# Shaping a nanobody interface against acyl carrier protein

The target was an acyl carrier protein from Betaproteobacteria, a member of the family that carries growing acyl chains during fatty acid synthesis. Its site combined a largely hydrophobic helical face, edged with acidic residues, and an adjacent loop and short strand.

Target sequence: MSSLPVIQKMLVEEFGLTPEQVQPDSQLDELGVDSLATVEFMFMLEDRFKLKMSGEPVPIKTVGDIAKEVDAAMEKQGISLTDN

Starting nanobody (VHH) sequence: QVQLVETGGGLVQPGGSLRLSCTASGFTFSNYPMRWVRQAPGKGLEWLSGISDNGDSTTYADSVKGRFTISRDNAKNTLYLQMNSLQPDDTAVYFCAAIIFREEDGAVIFTGSEYWGQGTQVTVSS

The predicted pose of the binder on its target:
């Protein structure tokens, strides 16, 4: 199961965006989510999904890039999106 | 060796104020965005606020927005947190952290790496 819907919901809630703004190809900087906010959001996701992102450098530019990394980390660690 | 040392914690009455400091050594402080995080007794870590490397951009968690102010003085290698209108549920150990990331070709290069301090206790009680 993809993390994208949860990530989209969190972006709407945390940054006051609309669902229409947080499409997979949407660029974070164009939504007003700067580099610091992006990194802090990635840390929020680690806490939410109880996971550790890899230590390898990962380029994050779009909403979809976030979901791709979260999905990859969850698959590697065997973590499920059954969080209620 | 990298070191972050928090100071300024203590006991304060509800409605009071405290100013925390975080002094950095062993790395180029001005190259790193910083954040404040706290841990209340028996709870997990709660992110509070972040600040860009030059101080021009700040972020706040809803729980502290309007009450806490993050700032930095790069000439002194020091990060600050001004905490106003403190309440008992603000009681926690407060940590500073240095965020390691960079930008390349319009993308944020995320590694998940941080440097952490050892924390300072803040207790809000009558």

Residues are numbered sequentially along each chain, without an antibody numbering scheme. All structures and outcomes were computed, and none was measured in a laboratory. Each mutant was made from, and compared with, the best design so far, called the incumbent.

## 1. I109L

Binder I109, in the CDR3 loop, rested against target P57 and P59. Its replacement with leucine was predicted to be harmless but brought no gain, so the starting design remained the incumbent. L109 kept only the P59 contact, suggesting some tolerance for differently shaped aliphatic side chains here.

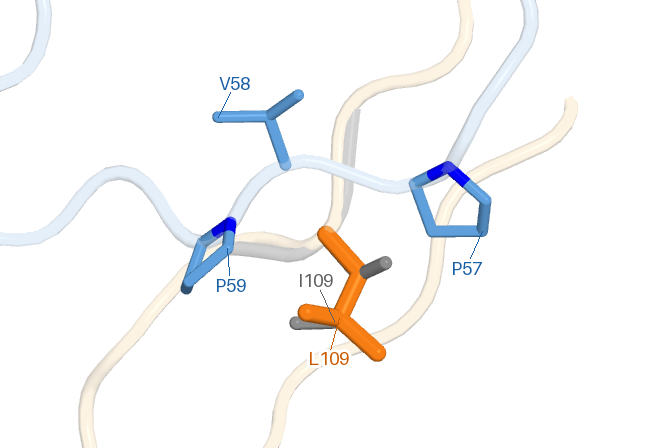
Binder I109L beside target P57, V58 and P59, with the old side chain gray, the new one orange and target residues blue. Only one of the repeated predictions is pictured each time, with dashes for its possible hydrogen bonds; the text follows the consensus of the predictions, so the two can differ.

## 2. S57F, F101Y and F110R

Binder S57, in CDR2, grazed target D34 and L36. In CDR3, F101 met target S35 and V39, while F110 lay against V39, M42, F43 and M53 and shared a backbone hydrogen bond with V58.

The mutant came out behind in the prediction and was discarded. It could not be placed reliably on the target. Putting charged arginine among hydrophobic residues was a plausible cause, although no replacement was isolated.

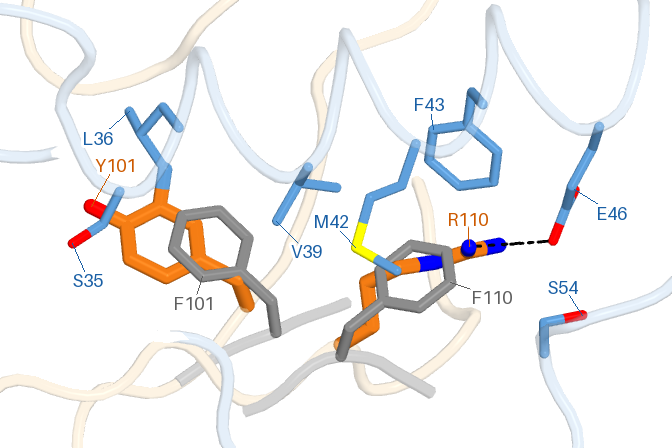
Binder F110R and F101Y near target S35, V39, M42 and F43.

## 3. A107Y, I109M and E114Q

Within CDR3, binder A107 contacted target P59 and K61, I109 contacted P57 and P59, and E114 brushed F43. The modelled interface improved, and this mutant became the incumbent.

Y107 added target I60 to alanine's contacts, M109 retained both prolines, and Q114 settled against F43. The broader ring may have helped, as may the removal of a negative charge near an acidic target, but their contributions could not be separated.

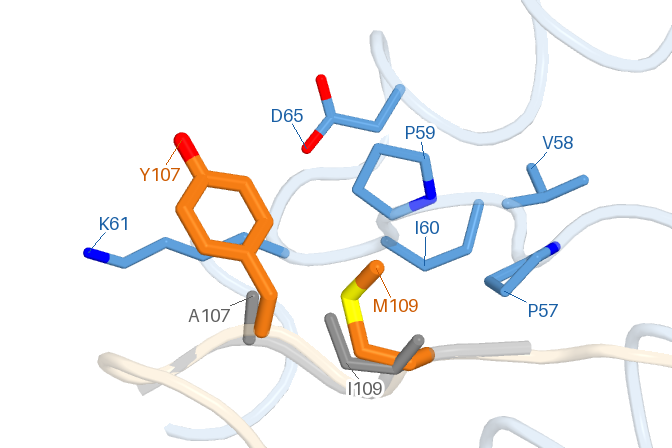
Binder A107Y and I109M along target P57 to K61.

## 4. G106H, F110Y and G112H

The binder's CDR3 glycines made only glancing contacts, G106 with target K61 and G112 with F43 and S54. Binder F110 engaged target V39, M42, F43 and the V58 backbone.

The modelled interface deteriorated sharply, leaving no dependable arrangement, and the incumbent stayed. A buried tyrosine hydroxyl or the loss of flexible glycines could have been responsible.

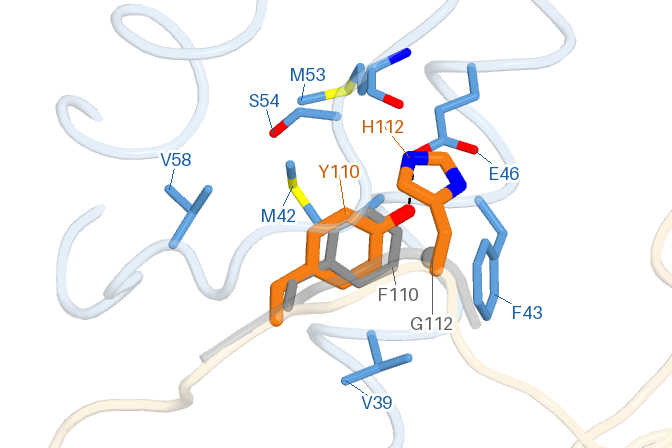
Binder F110Y and G112H near target M42, F43 and S54.

## 5. G106N

Binder G106, at the fringe of target K61, was changed alone to asparagine. The replacement was predicted to be harmful and was dropped. N106 grazed K61 just as glycine had, so the contacts did not explain the result. The loop may have needed glycine's backbone freedom.

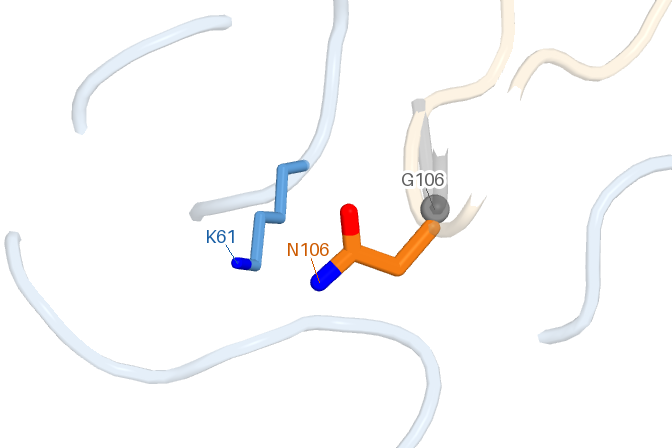
Binder G106N beside target K61.

## 6. G106W, M109F and F110N

Binder G106 lay near target K61, M109 spanned P57 and P59, and F110 bridged the target's helix and strand. This mutant fell far behind in the prediction and was set aside, with no trustworthy placement. Small, polar asparagine probably substituted poorly for the phenyl ring, though either bulky replacement could also have contributed.

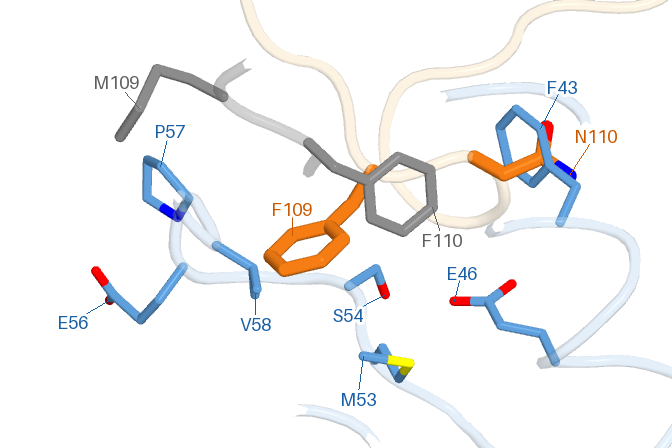
Binder F110N and M109F, laid onto the earlier design's pose, near target F43, M53 and P57.

## 7. V108Y

In CDR3, binder V108 fitted against target S35 and T38 and formed a backbone hydrogen bond with I60. With tyrosine, the modelled interaction became much weaker, so valine stayed. The new contacts were uncertain, but the large ring probably could not fit beside the helix while preserving the backbone pairing.

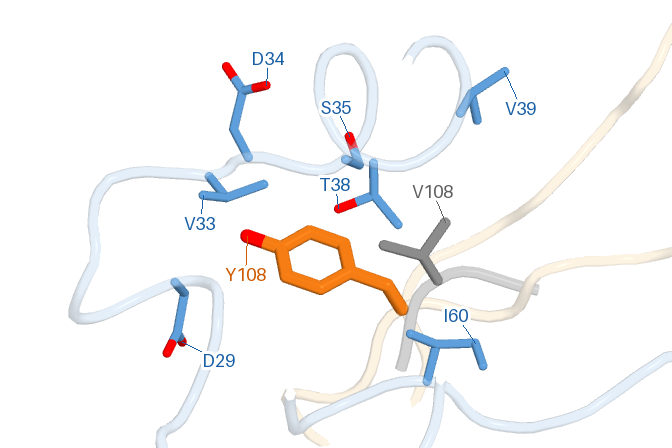
Binder V108Y among target S35, T38 and I60.

## 8. S113Q

Binder S113, also in CDR3, had no consistent contact with the target. Glutamine was predicted to be helpful and was carried forward. Q113 lay against target G55, suggesting that its greater length reached a loop that serine could not.

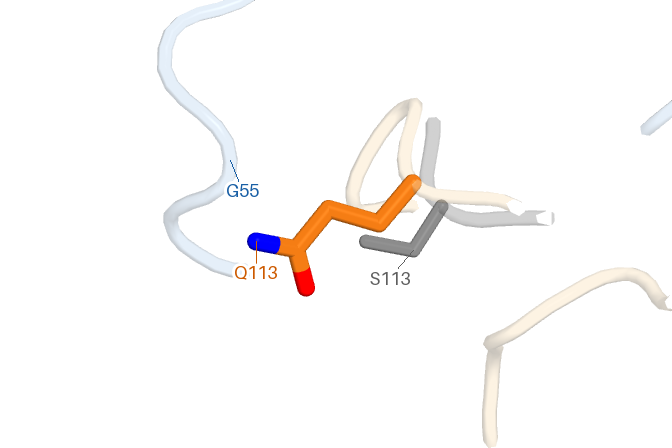
Binder S113Q beside target G55.

## 9. S57R, M109I and Q113S

Binder S57 hydrogen-bonded to target D34, M109 touched P57 and P59, and Q113 met G55. The modelled interaction weakened, and the incumbent was retained.

R57 formed a salt bridge with target D34 and I109 kept both prolines, but S113 lost G55 and binder F110 lost its packing against V58. Undoing the helpful S113Q replacement likely explained part of the decline, which occurred despite the new charge pair.

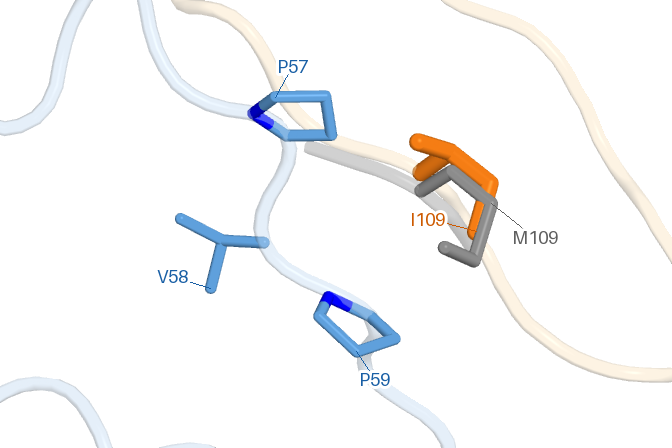
Binder M109I beside target P57, V58 and P59.

## 10. F110N

Binder F110, now surrounded by target V39, M42, F43, M53 and V58, was changed alone to asparagine. This was predicted to be very harmful, and phenylalanine was kept. No reliable complex emerged, supporting the inference that the ring anchored CDR3 in a hydrophobic patch that a small amide could not fill.

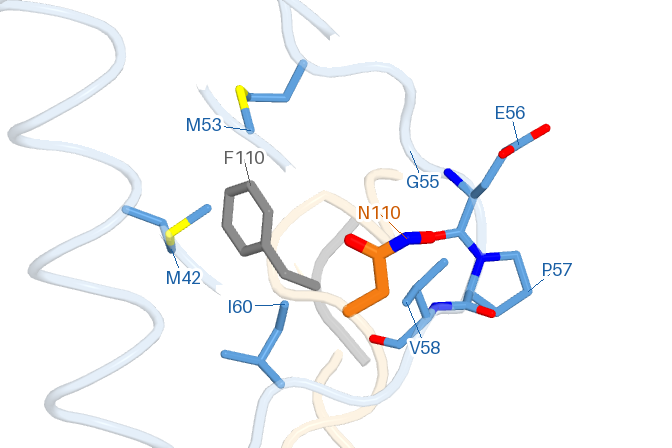
Binder F110N near target M42, M53 and V58.

## 11. G50Y, I51Y and Y107W

In CDR2, binder G50 skimmed target L36 and E40, and I51 skimmed L36. Binder Y107 covered target P59, I60 and K61. The modelled interface deteriorated greatly, and none of the replacements was kept. The mutant's position was uncertain; three enlarged side chains may have crowded the interface or the nanobody itself.

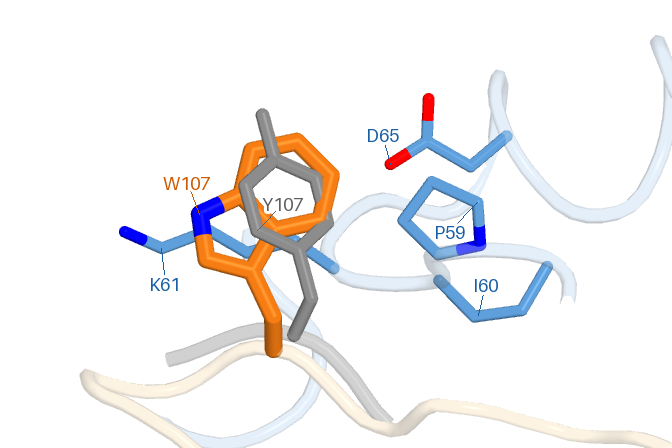
Binder Y107W beside target P59, I60, K61 and D65.

## 12. I51Y, G106A and V108I

Binder I51 lightly touched target L36, and G106 bordered I60 and K61. Binder V108 met target S35, T38 and the I60 backbone. The prediction put this mutant far behind the incumbent, which stayed. No convincing docking remained. Even small additions at binder positions 106 and 108 might have strained the loop, but I51Y could equally have been responsible.

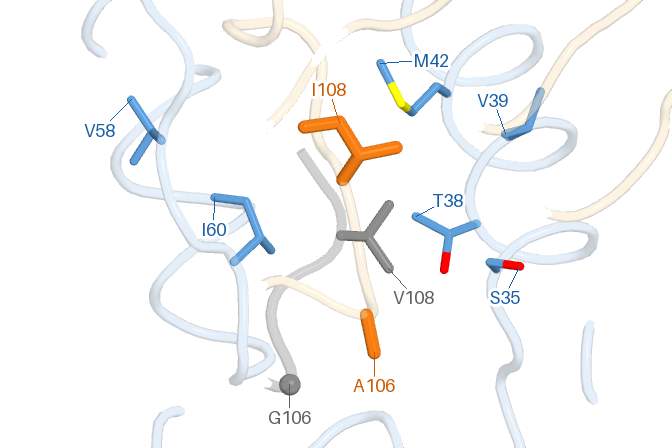
Binder V108I and G106A near target S35, T38 and I60.

## 13. R35I, S57N and Q113M

Binder R35, in CDR1, formed a salt bridge with target E40 and leaned on F43. Binder S57 hydrogen-bonded to target D34, and Q113 touched G55.

The modelled interaction grew far weaker, and the mutant was rejected. Its contacts could not be assigned with confidence. Isoleucine cannot form a salt bridge, which offered one explanation without clearing the other replacements.

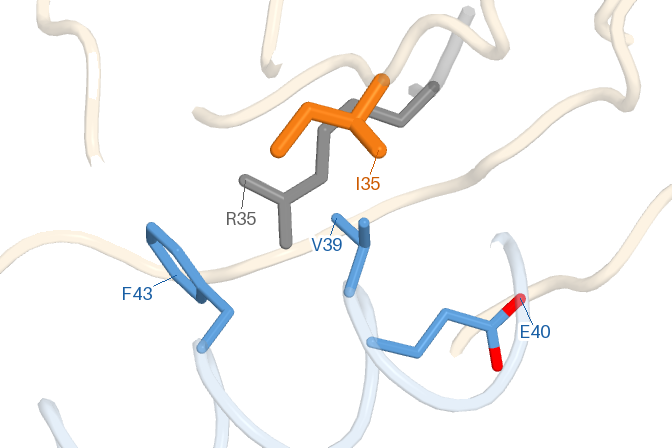
Binder R35I beside target V39, E40 and F43.

## 14. Y107R

Binder Y107 lay across target P59, I60 and K61. Arginine came out behind in the prediction, so tyrosine remained. R107 kept P59 and K61 but lost I60. A flat ring probably suited this surface better than a flexible, positive side chain next to a lysine.

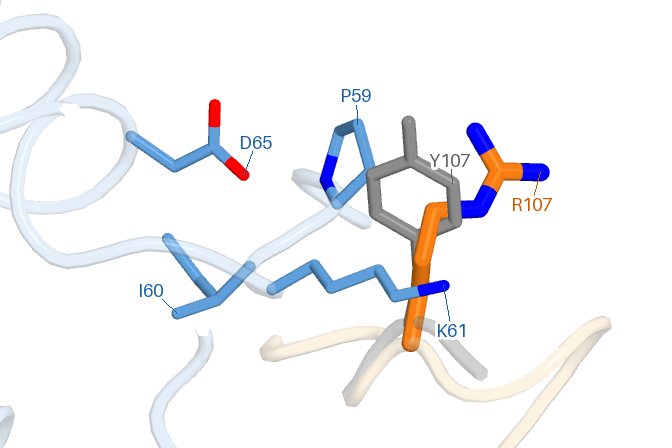
Binder Y107R beside target P59, I60, K61 and D65.

## 15. I51D, R102F and F110L

Binder I51 grazed target L36, R102 in CDR3 had no persistent target partner, and F110 occupied the hydrophobic patch. Together the replacements were predicted to be severely harmful and were discarded. The complex had no well-defined geometry. Leucine may have underfilled the patch, or aspartate may have disturbed a normally inward-facing nanobody position.

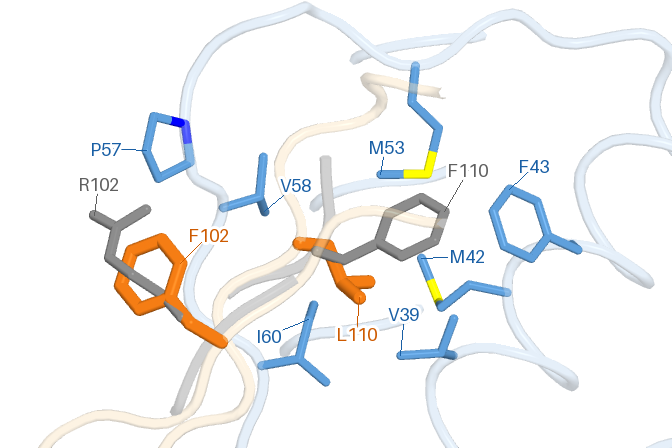
Binder F110L and R102F near target M42, F43, M53 and P57.

## 16. P33L, R102Y and E103K

Binder P33, in CDR1, just reached target L36. In CDR3, R102 lacked a steady contact, while E103 touched and hydrogen-bonded to target S35. The mutant came out ahead in the prediction and became the incumbent.

L33 nestled against target L36 and V39, Y102 reached P57, and binder T59 gained contact with L36. K103 only brushed target S35, and binder F101 lost its packing there. Added hydrophobic contact plausibly outweighed these losses, although no single replacement could be credited.

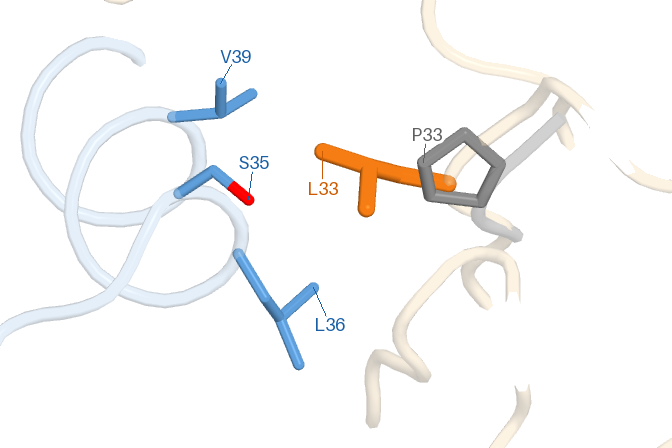
Binder P33L beside target S35, L36 and V39.

## What the predictions favored

The best design carried P33L, R102Y, E103K, A107Y, I109M, S113Q and E114Q. It came out far ahead of the start in the prediction, with a moderately confident interface.

Final sequence: QVQLVETGGGLVQPGGSLRLSCTASGFTFSNYLMRWVRQAPGKGLEWLSGISDNGDSTTYADSVKGRFTISRDNAKNTLYLQMNSLQPDDTAVYFCAAIIFYKEDGYVMFTGQQYWGQGTQVTVSS

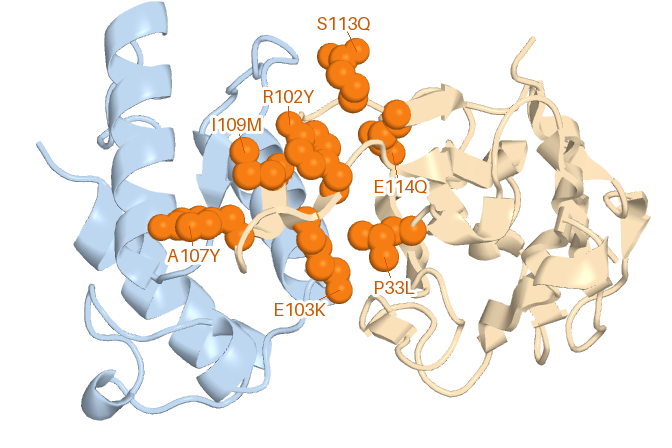
The final complex, with the target pale blue, the binder pale orange and side chains that differ from the start as orange spheres.

The predictions favored a CDR3 that paired with the target's strand, through backbone hydrogen bonds from binder V108 to target I60 and from F110 to V58. Single replacements supported phenylalanine at binder position 110 for the hydrophobic patch, compact valine at 108, tyrosine at 107, glycine at 106 and glutamine at 113. Position 109 accommodated several nonaromatic hydrophobic side chains.

Evidence for the surrounding positions came only from combined replacements. It favored binder L33 against target L36 and V39, Y102 against P57, and Q114 against F43, along with keeping binder R35 and S57 opposite the target's acidic E40 and D34.

The clearest things to avoid were a small polar residue at binder position 110, a bulky ring at 108, arginine at 107 and asparagine at 106. Every mutant that replaced F110, V108 or G106 fell behind, so the predictions favored preserving that core and extending contact around it.